# Recognition of Ribonuclease P Protein by a Minibinder

The target is the ribonuclease P protein component from Hyphomicrobiales.

Target sequence: MTRLKKRAEFVAAAKGSRTERRAFVVQARPRGAGTTTDDVEPARFGFTVTKRTVAKAVERNRIRRRLRAAASACAPKARLGCDYVLIGRPEALTIAFADLVGDLAGALERLDRALDPSRGGKAGRSTAKRSERPGGPAGPPPETRR

Starting minibinder: MARLKRQLMRDARNLRRAARAGDKRGSAGYIRSIKRKAKLKPSLDAIVDAAEEMMANLRRGRSISALIDELFEMLEVLN

Predicted structure:
């Protein structure tokens, strides 16, 4: 599993698609044009938990670690060339780990449908090739919390 | 992965036994073994992170039992 490292990548993901679950929020976007290999590169994951949401650093570390482990288990469900940011909620401390993994798998499946450019069915006259040729829309993220 | 999972599970059981016995030197050895094995796969980086926090807590005289529980949770889903 590849990790997001740059603050700008988190900011960009917040402008993308999102879905919410009881223990986290997921933001997702395709990496836009800018490199010729973005669409074939592995999905990247970022993890955030704010001090406002979870005051104790030990608890924030535990949430981030649980989300990282769940993301590693779910990585095959993530779309190539896309960035994902998981925003931890306090319930991520106490939810059973199997349920955390299951909730994330469902969130990624929903986001995969939202990120799929072929979902429009008929591509025809809509200039989908021309207007979409540039590859990709975007949505950025959360603040960096570290 | 199946062999690596079995090796990590054995280390985790030995770590739990050492920690319950107050054997800090033995615990540190098993933590290092877990970290070394988990580094073989990028998908196990959360286990590496847990092992690092265990070592830090062990050096500070803090409990590692909650981190050991987390380790077992993560190992259970590797299949």
């Amino acid at each position: 599993m590849t990790r997001l490292k740059k603050r700008a990548e988190f900011v960009a993901a917040a402008k993308g698609s999102r879905t919410e679950r009881r223990a986290f929020v997921v933001q997702a976007r395709p990496r836009g044009a800018g490199t010729t290999t973005d669409d074939v590169e592995p999905a990247r994951f970022g993890f955030t938990v704010t001090k406002r949401t979870v005051a104790k650093a030990v608890e924030r570390n535990r949430i981030r670690r649980r989300l990282r482990a769940a993301a590693s288990a779910c990585a095959p469900k993530a779309r190539l060339g896309c960035d994902y940011v998981l925003i931890g909620r306090p319930e991520a401390l106490t939810i059973a780990f199997a349920d955390l993994v299951g909730d994330l798998a469902g969130a990624l499946e929903r986001l995969d449908r939202a990120l799929d450019p072929s979902r429009g069915g008929k591509a025809g006259r809509s200039t989908a090739k021309r207007s979409e040729r540039p590859g990709g829309p975007a949505g950025p993220p959360p603040e960096t919390r570290r | 992965m199946a062999r690596l999972k079995r090796q990590l599970m054995r280390d985790a059981r030995n770590l739990r036994r050492a920690a319950r016995a107050g054997d800090k030197r033995g615990s540190a050895g098993y933590i290092r073994s877990i970290k070394r094995k988990a580094k073989l796969k990028p998908s196990l980086d959360a286990i590496v992170d847990a092992a690092e926090e265990m070592m830090a807590n062990l050096r500070r005289g803090r409990s590692i039992s909650a981190l050991i529980d987390e380790l077992f949770e993560m190992l259970e889903v590797l299949n």

All structures and binding effects here are model predictions, and experiments might show something different.

## Helices 3 and 4 against the target's arginines

The first design substitutes E73I in binder helix 4, and the variant is predicted to bind far more weakly than the starting design. Binder E73 forms a salt bridge with target R66 and rests against target F97, whereas with isoleucine the model finds no reliable binding arrangement. A plausible reading is that a bulky, branched side chain fits poorly here and has no charge with which to compensate. The starting design remains the current lead.

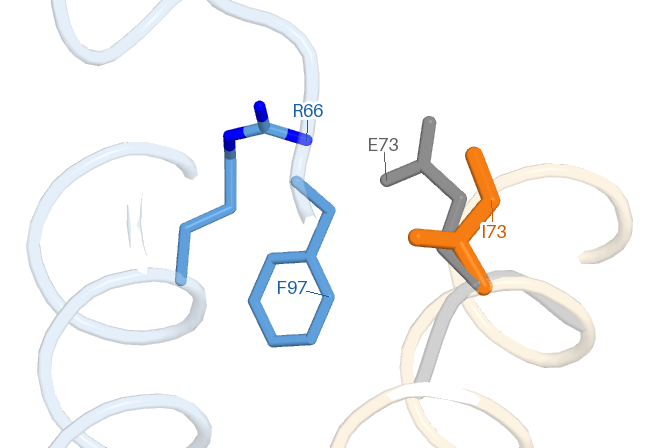
E73I is overlaid on the earlier design's pose beside target R66 and F97, with the old side chain gray, the new one orange and the target's residues blue. Each close-up shows one of several predicted models, with close polar atoms joined by dashes; the discussion ignores those that don't recur across predictions.

With A46M, in binder helix 3, modelled binding moves neither appreciably up nor down. The alanine touches target A69. Methionine keeps that contact and also reaches target R65 and R68, but the salt bridge from binder D45 to target R68 disappears. The added packing may simply offset the lost charge pairing, and the substitution is not kept.

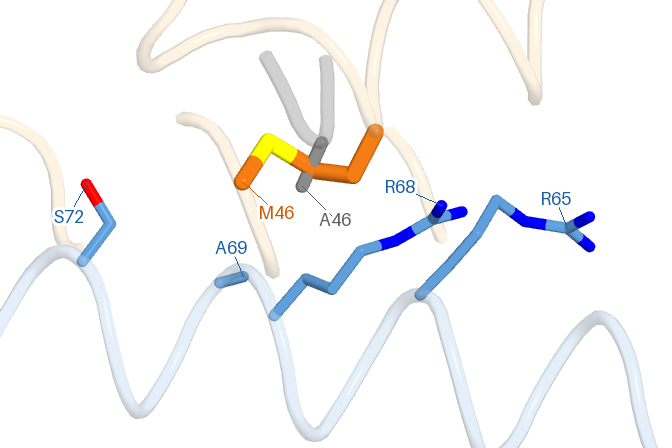
A46M is shown with target R65, R68, A69 and S72.

The helix 3 substitution E53G sharply lowers predicted affinity. Binder E53 pairs with target R65 in the current lead, and the glycine variant cannot be placed on the target with confidence. Glycine removes the carboxylate and also tends to loosen a helix, so either effect could contribute.

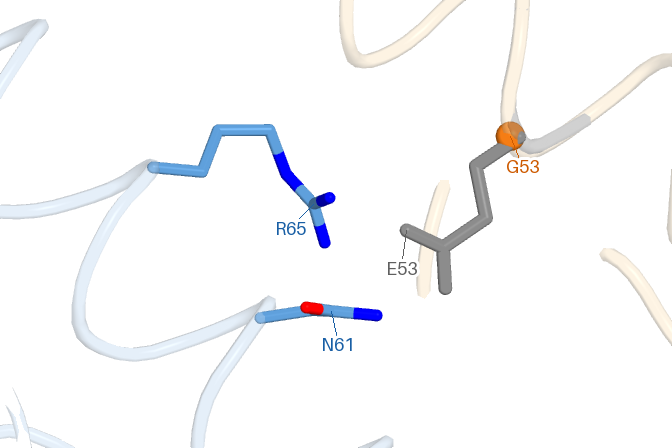
E53G is overlaid on the earlier design's pose near target N61 and R65.

The D49Q variant, altered one turn earlier in the same helix, is expected to bind the target much more weakly. Binder D49 lies against target R65 and R68 and forms salt bridges with them; with glutamine, no dependable complex emerges. An amide can still form hydrogen bonds, but it is neutral, and glutamine is longer than aspartate. The site probably favors a compact negative charge.

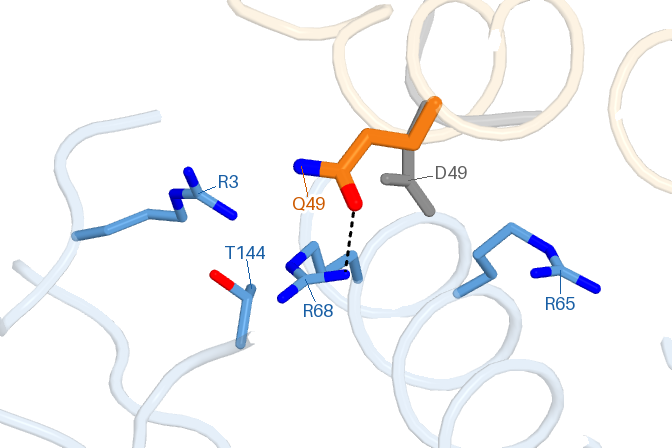
D49Q is shown with target R3, R65, R68 and T144.

Computed binding strength for E73Y is far lower than for the current lead. The glutamate's contacts with target R66 and F97 give way to an uncertain placement of the whole binder. In principle tyrosine can stack on either arginine or phenylalanine, but that takes suitable geometry. As with isoleucine, the inference is that uncharged bulk is poorly accommodated at binder position 73.

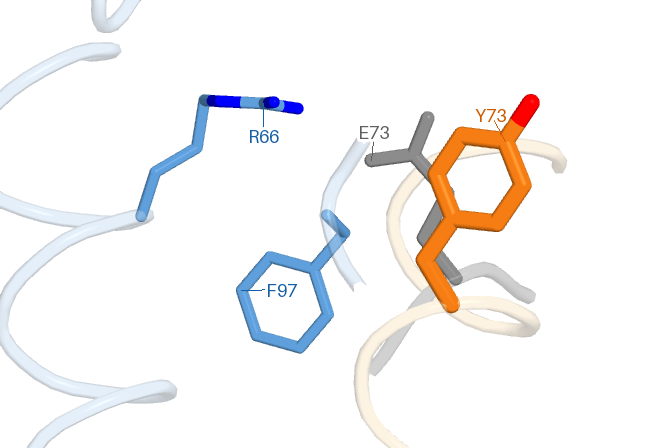
E73Y is shown with target R66 and F97.

## The surface around target A69

With M74Q in helix 4, the binder is a much weaker predicted partner than the current lead. The methionine packs against target A69, while the glutamine variant has no well-defined bound structure. The two side chains have similar reach, which points to polarity as the likely cause. An amide pays a price for leaving water, and an alanine methyl group offers no hydrogen bond in return.

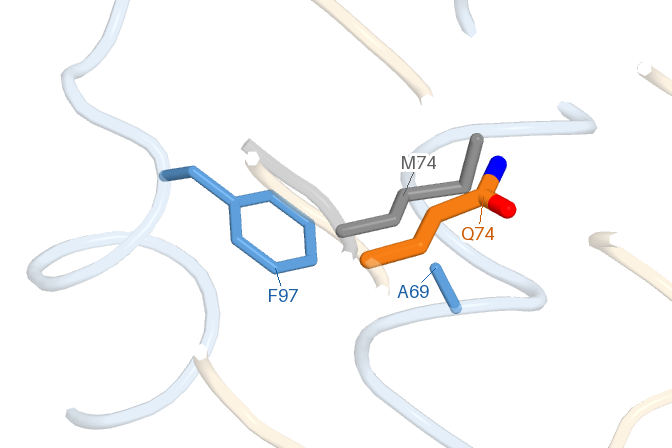
M74Q is shown with target A69 and F97.

Set against the current lead, the A46N variant is predicted to bind far less tightly. The small nonpolar contact between binder A46 and target A69 is replaced by no arrangement the model can settle on. Size alone is an unlikely explanation, since methionine is tolerated. Asparagine may instead hold a polar group too close to the target's surface.

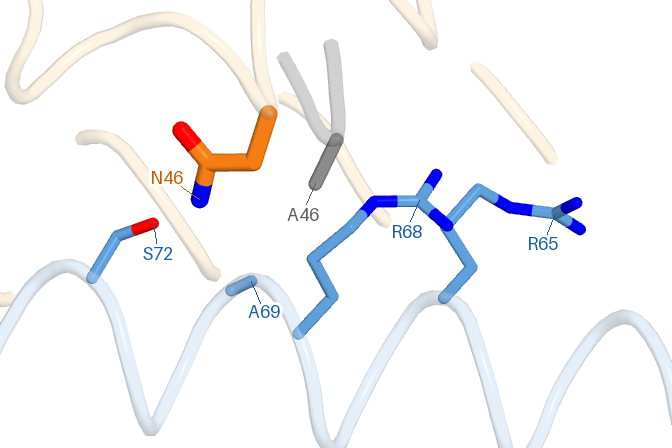
A46N is shown with target R65, R68, A69 and S72.

After A46V, modelled binding moves steeply downward. Valine is nonpolar, like the alanine that meets target A69, yet it yields no trustworthy complex. Valine and asparagine both branch near the backbone, whereas methionine is unbranched and can bend away. Together the three variants suggest that space is tight at the base of this side chain, although the lower helix propensities of valine and asparagine fit the results too. The starting design is still the current lead.

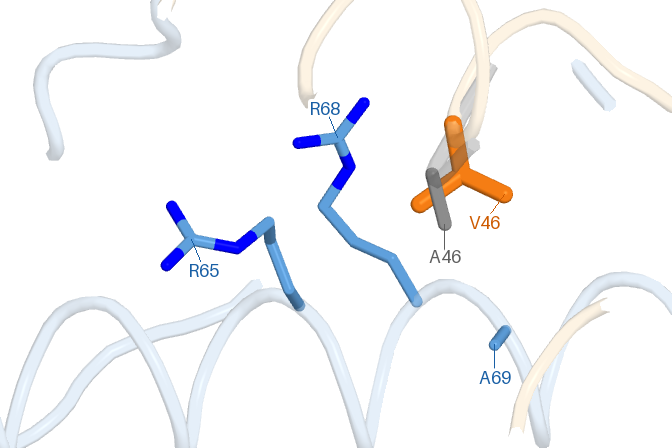
A46V is shown with target R65, R68 and A69.

## Positions in and around the contact face

The substitution I47Y, in binder helix 3, raises predicted affinity. Neither the isoleucine nor the tyrosine makes a persistent contact with the target. The visible change lies elsewhere, as binder M74 now packs against target F97. Tyrosine may adjust how the binder's helices sit together, but the contacts do not establish a mechanism. This design becomes the current lead, and I47Y is carried forward.

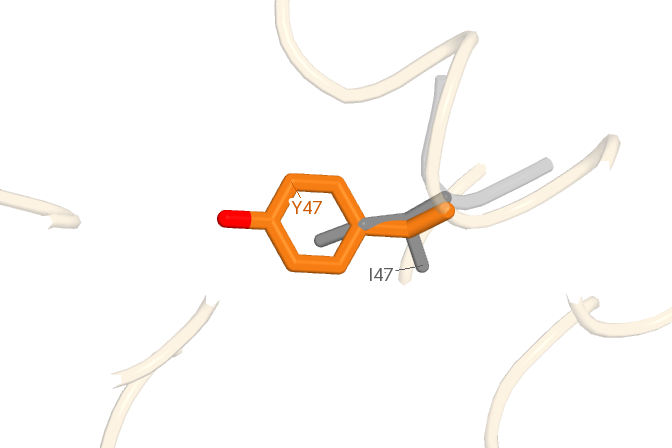
I47Y is shown with no target residue near enough to be drawn.

Adding A50K in helix 3 gives a variant expected to bind the target far more weakly. In the current lead, binder A50 only grazes target R65, and with lysine there is no convincing bound arrangement. The substitution probably crowds the arginine and brings like charges together. Even a residue with very little contact can be tightly constrained by its surroundings.

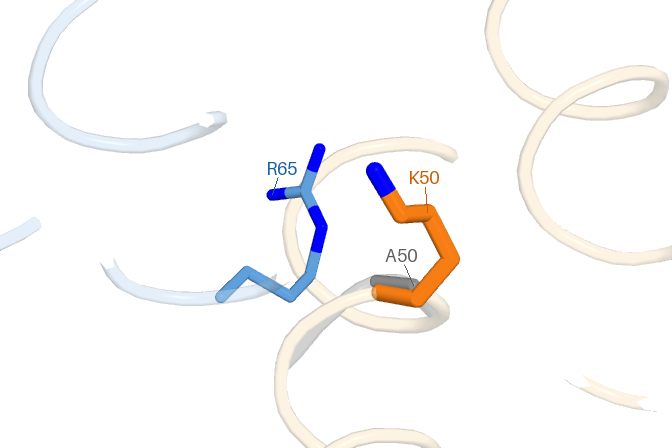
A50K is overlaid on the earlier design's pose beside target R65.

Predicted binding strength for E73K is much lower than for the current lead. Lysine gives up the glutamate's salt bridge to target R66 and keeps only a glancing contact with target F97. Nearby, binder E70 gains a salt bridge to target R66 and loses the one to R65, while binder V77 picks up target V101. A long, positive side chain beside R66 plausibly upsets the local charge pairing, and the substitution is dropped.

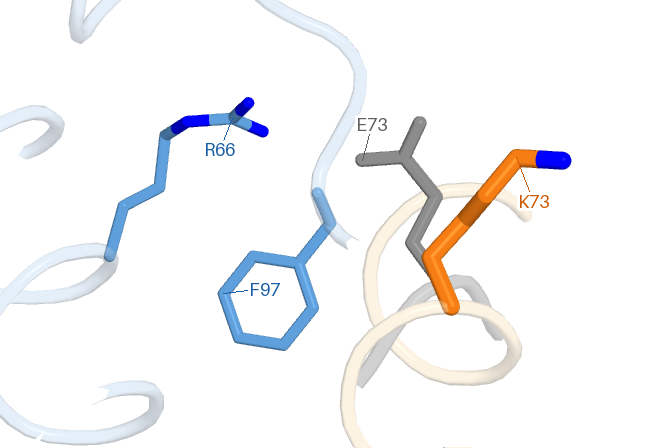
E73K is shown with target R66 and F97.

With L40Q in helix 2, the binder is comparable to the current lead in the model. Neither side chain stays in contact with the target, which is consistent with a change in polarity having little effect here. The current lead keeps L40.

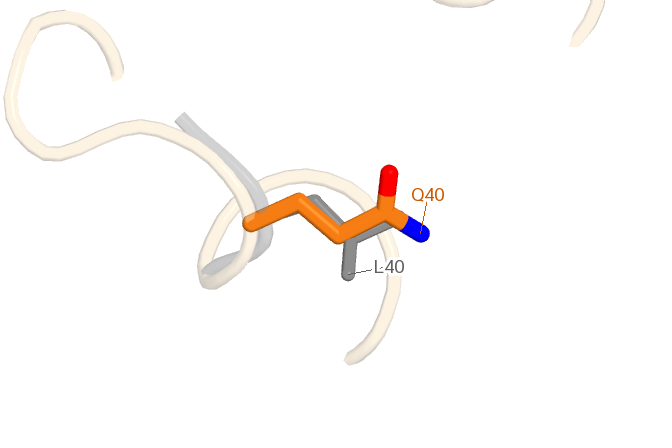
L40Q is shown with no target residue within drawing range.

## The region facing target R62, R66 and F97

Compared with the current lead, the E73G variant is predicted to bind more tightly. Glycine loses the salt bridge to target R66 and scarcely reaches target F97, but the contacts elsewhere shift. Binder A50 settles against target R65, and binder E53 gains packing and a salt bridge with target R62, as binder E70 loses its own bridge to that arginine.

The salt bridge at position 73 is therefore dispensable, at least alongside Y47. Removing the side chain may let helix 3 seat more closely, an adjustment that isoleucine, tyrosine and lysine might obstruct. The current lead now carries I47Y and E73G.

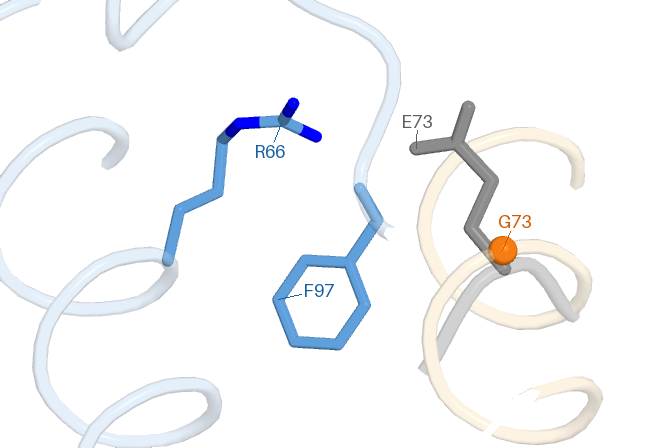
E73G is shown with target R66 and F97.

After E70Y, in helix 4, computed binding falls a long way. In the current lead, binder E70 forms a salt bridge with target R65 and lies against target R66. The tyrosine variant has no reliably modelled position on the target. Lost charge and added bulk are both plausible causes, and this design cannot separate them.

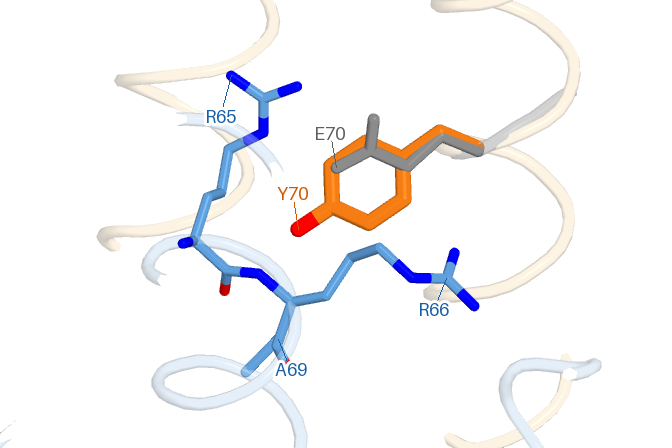
E70Y is overlaid on the earlier design's pose near target R65, R66 and A69.

The helix 3 substitution N57R greatly lowers predicted affinity. The asparagine just brushes target R62, and the arginine that replaces it makes no lasting target contact. Binder E53 also stops packing against R62, while binder E70 regains its salt bridge there. The new positive charge may repel target R62 or compete for binder E53, one turn away, though these modest contact changes do not fully explain so large a loss. The current lead is unchanged.

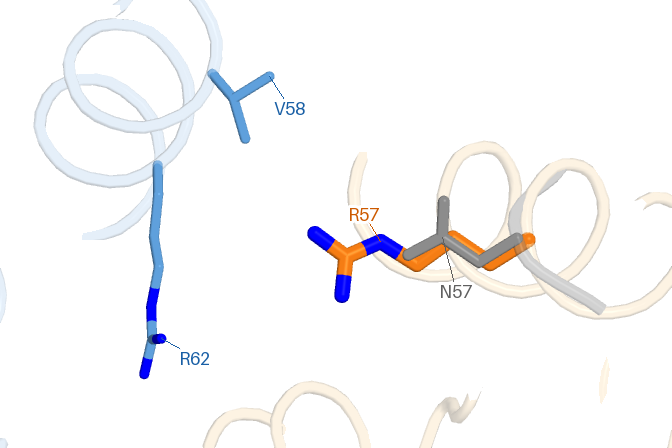
N57R is shown with target V58 and R62.

The M74F variant, altered in helix 4, is expected to bind the target more strongly. Methionine contacts target A69 and F97. Phenylalanine retains these and adds target R66, against which binder E70 no longer packs. The ring probably fills this patch better and offers a flat surface to the neighboring aromatic and arginine side chains. A preference for nonpolar packing would also account for the predicted loss with glutamine. M74F is kept.

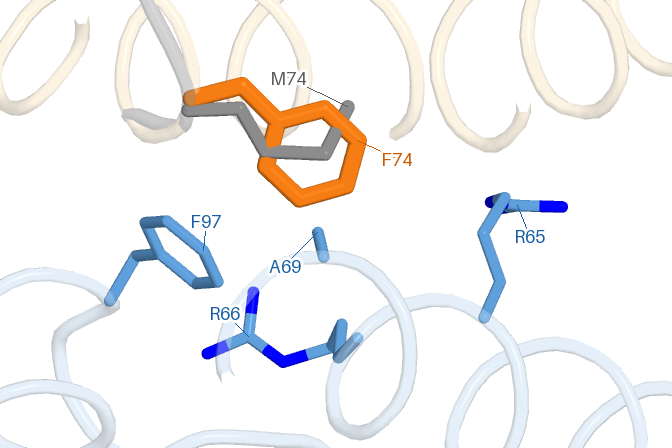
M74F is shown with target R65, R66, A69 and F97.

## The interface as a whole

The best design overall combines I47Y, E73G and M74F. It is predicted to bind far better than the starting design, and its interface is modelled with confidence.

Final minibinder: MARLKRQLMRDARNLRRAARAGDKRGSAGYIRSIKRKAKLKPSLDAYVDAAEEMMANLRRGRSISALIDELFGFLEVLN

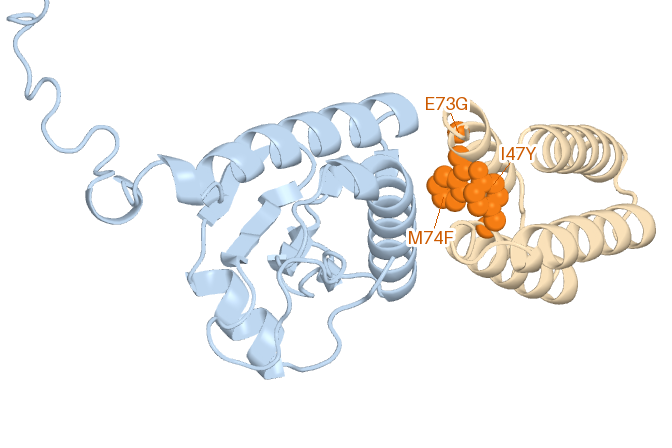
The final complex is shown with the target pale blue, the binder pale orange and the side chains that differ from the start as orange spheres.

The predictions favor a binder that meets the target's arginines with acidic side chains. Binder D49 pairs with target R65 and R68, binder E53 with target R62 and R65, and binder E70 with target R65. The neutral replacement tried at each of these positions is very costly in the model. Binder D45 also pairs with target R68, but is not tested directly.

Beside these charges, the predictions favor closely fitted nonpolar packing. Binder F74 covers target R66, A69 and F97, and binder V77, also untested, lies on target F97 and A98. Alanine suits binder positions 46 and 50, with flexible methionine tolerated at 46. Glycine is the best residue tried at 73, even at the price of a salt bridge, and tyrosine at 47 appears to help indirectly.

The changes to avoid, by the same predictions, are positive side chains at binder positions 50, 57 and 73, uncharged bulk at 70 and 73, branching near the backbone at 46, and a polar amide at 74.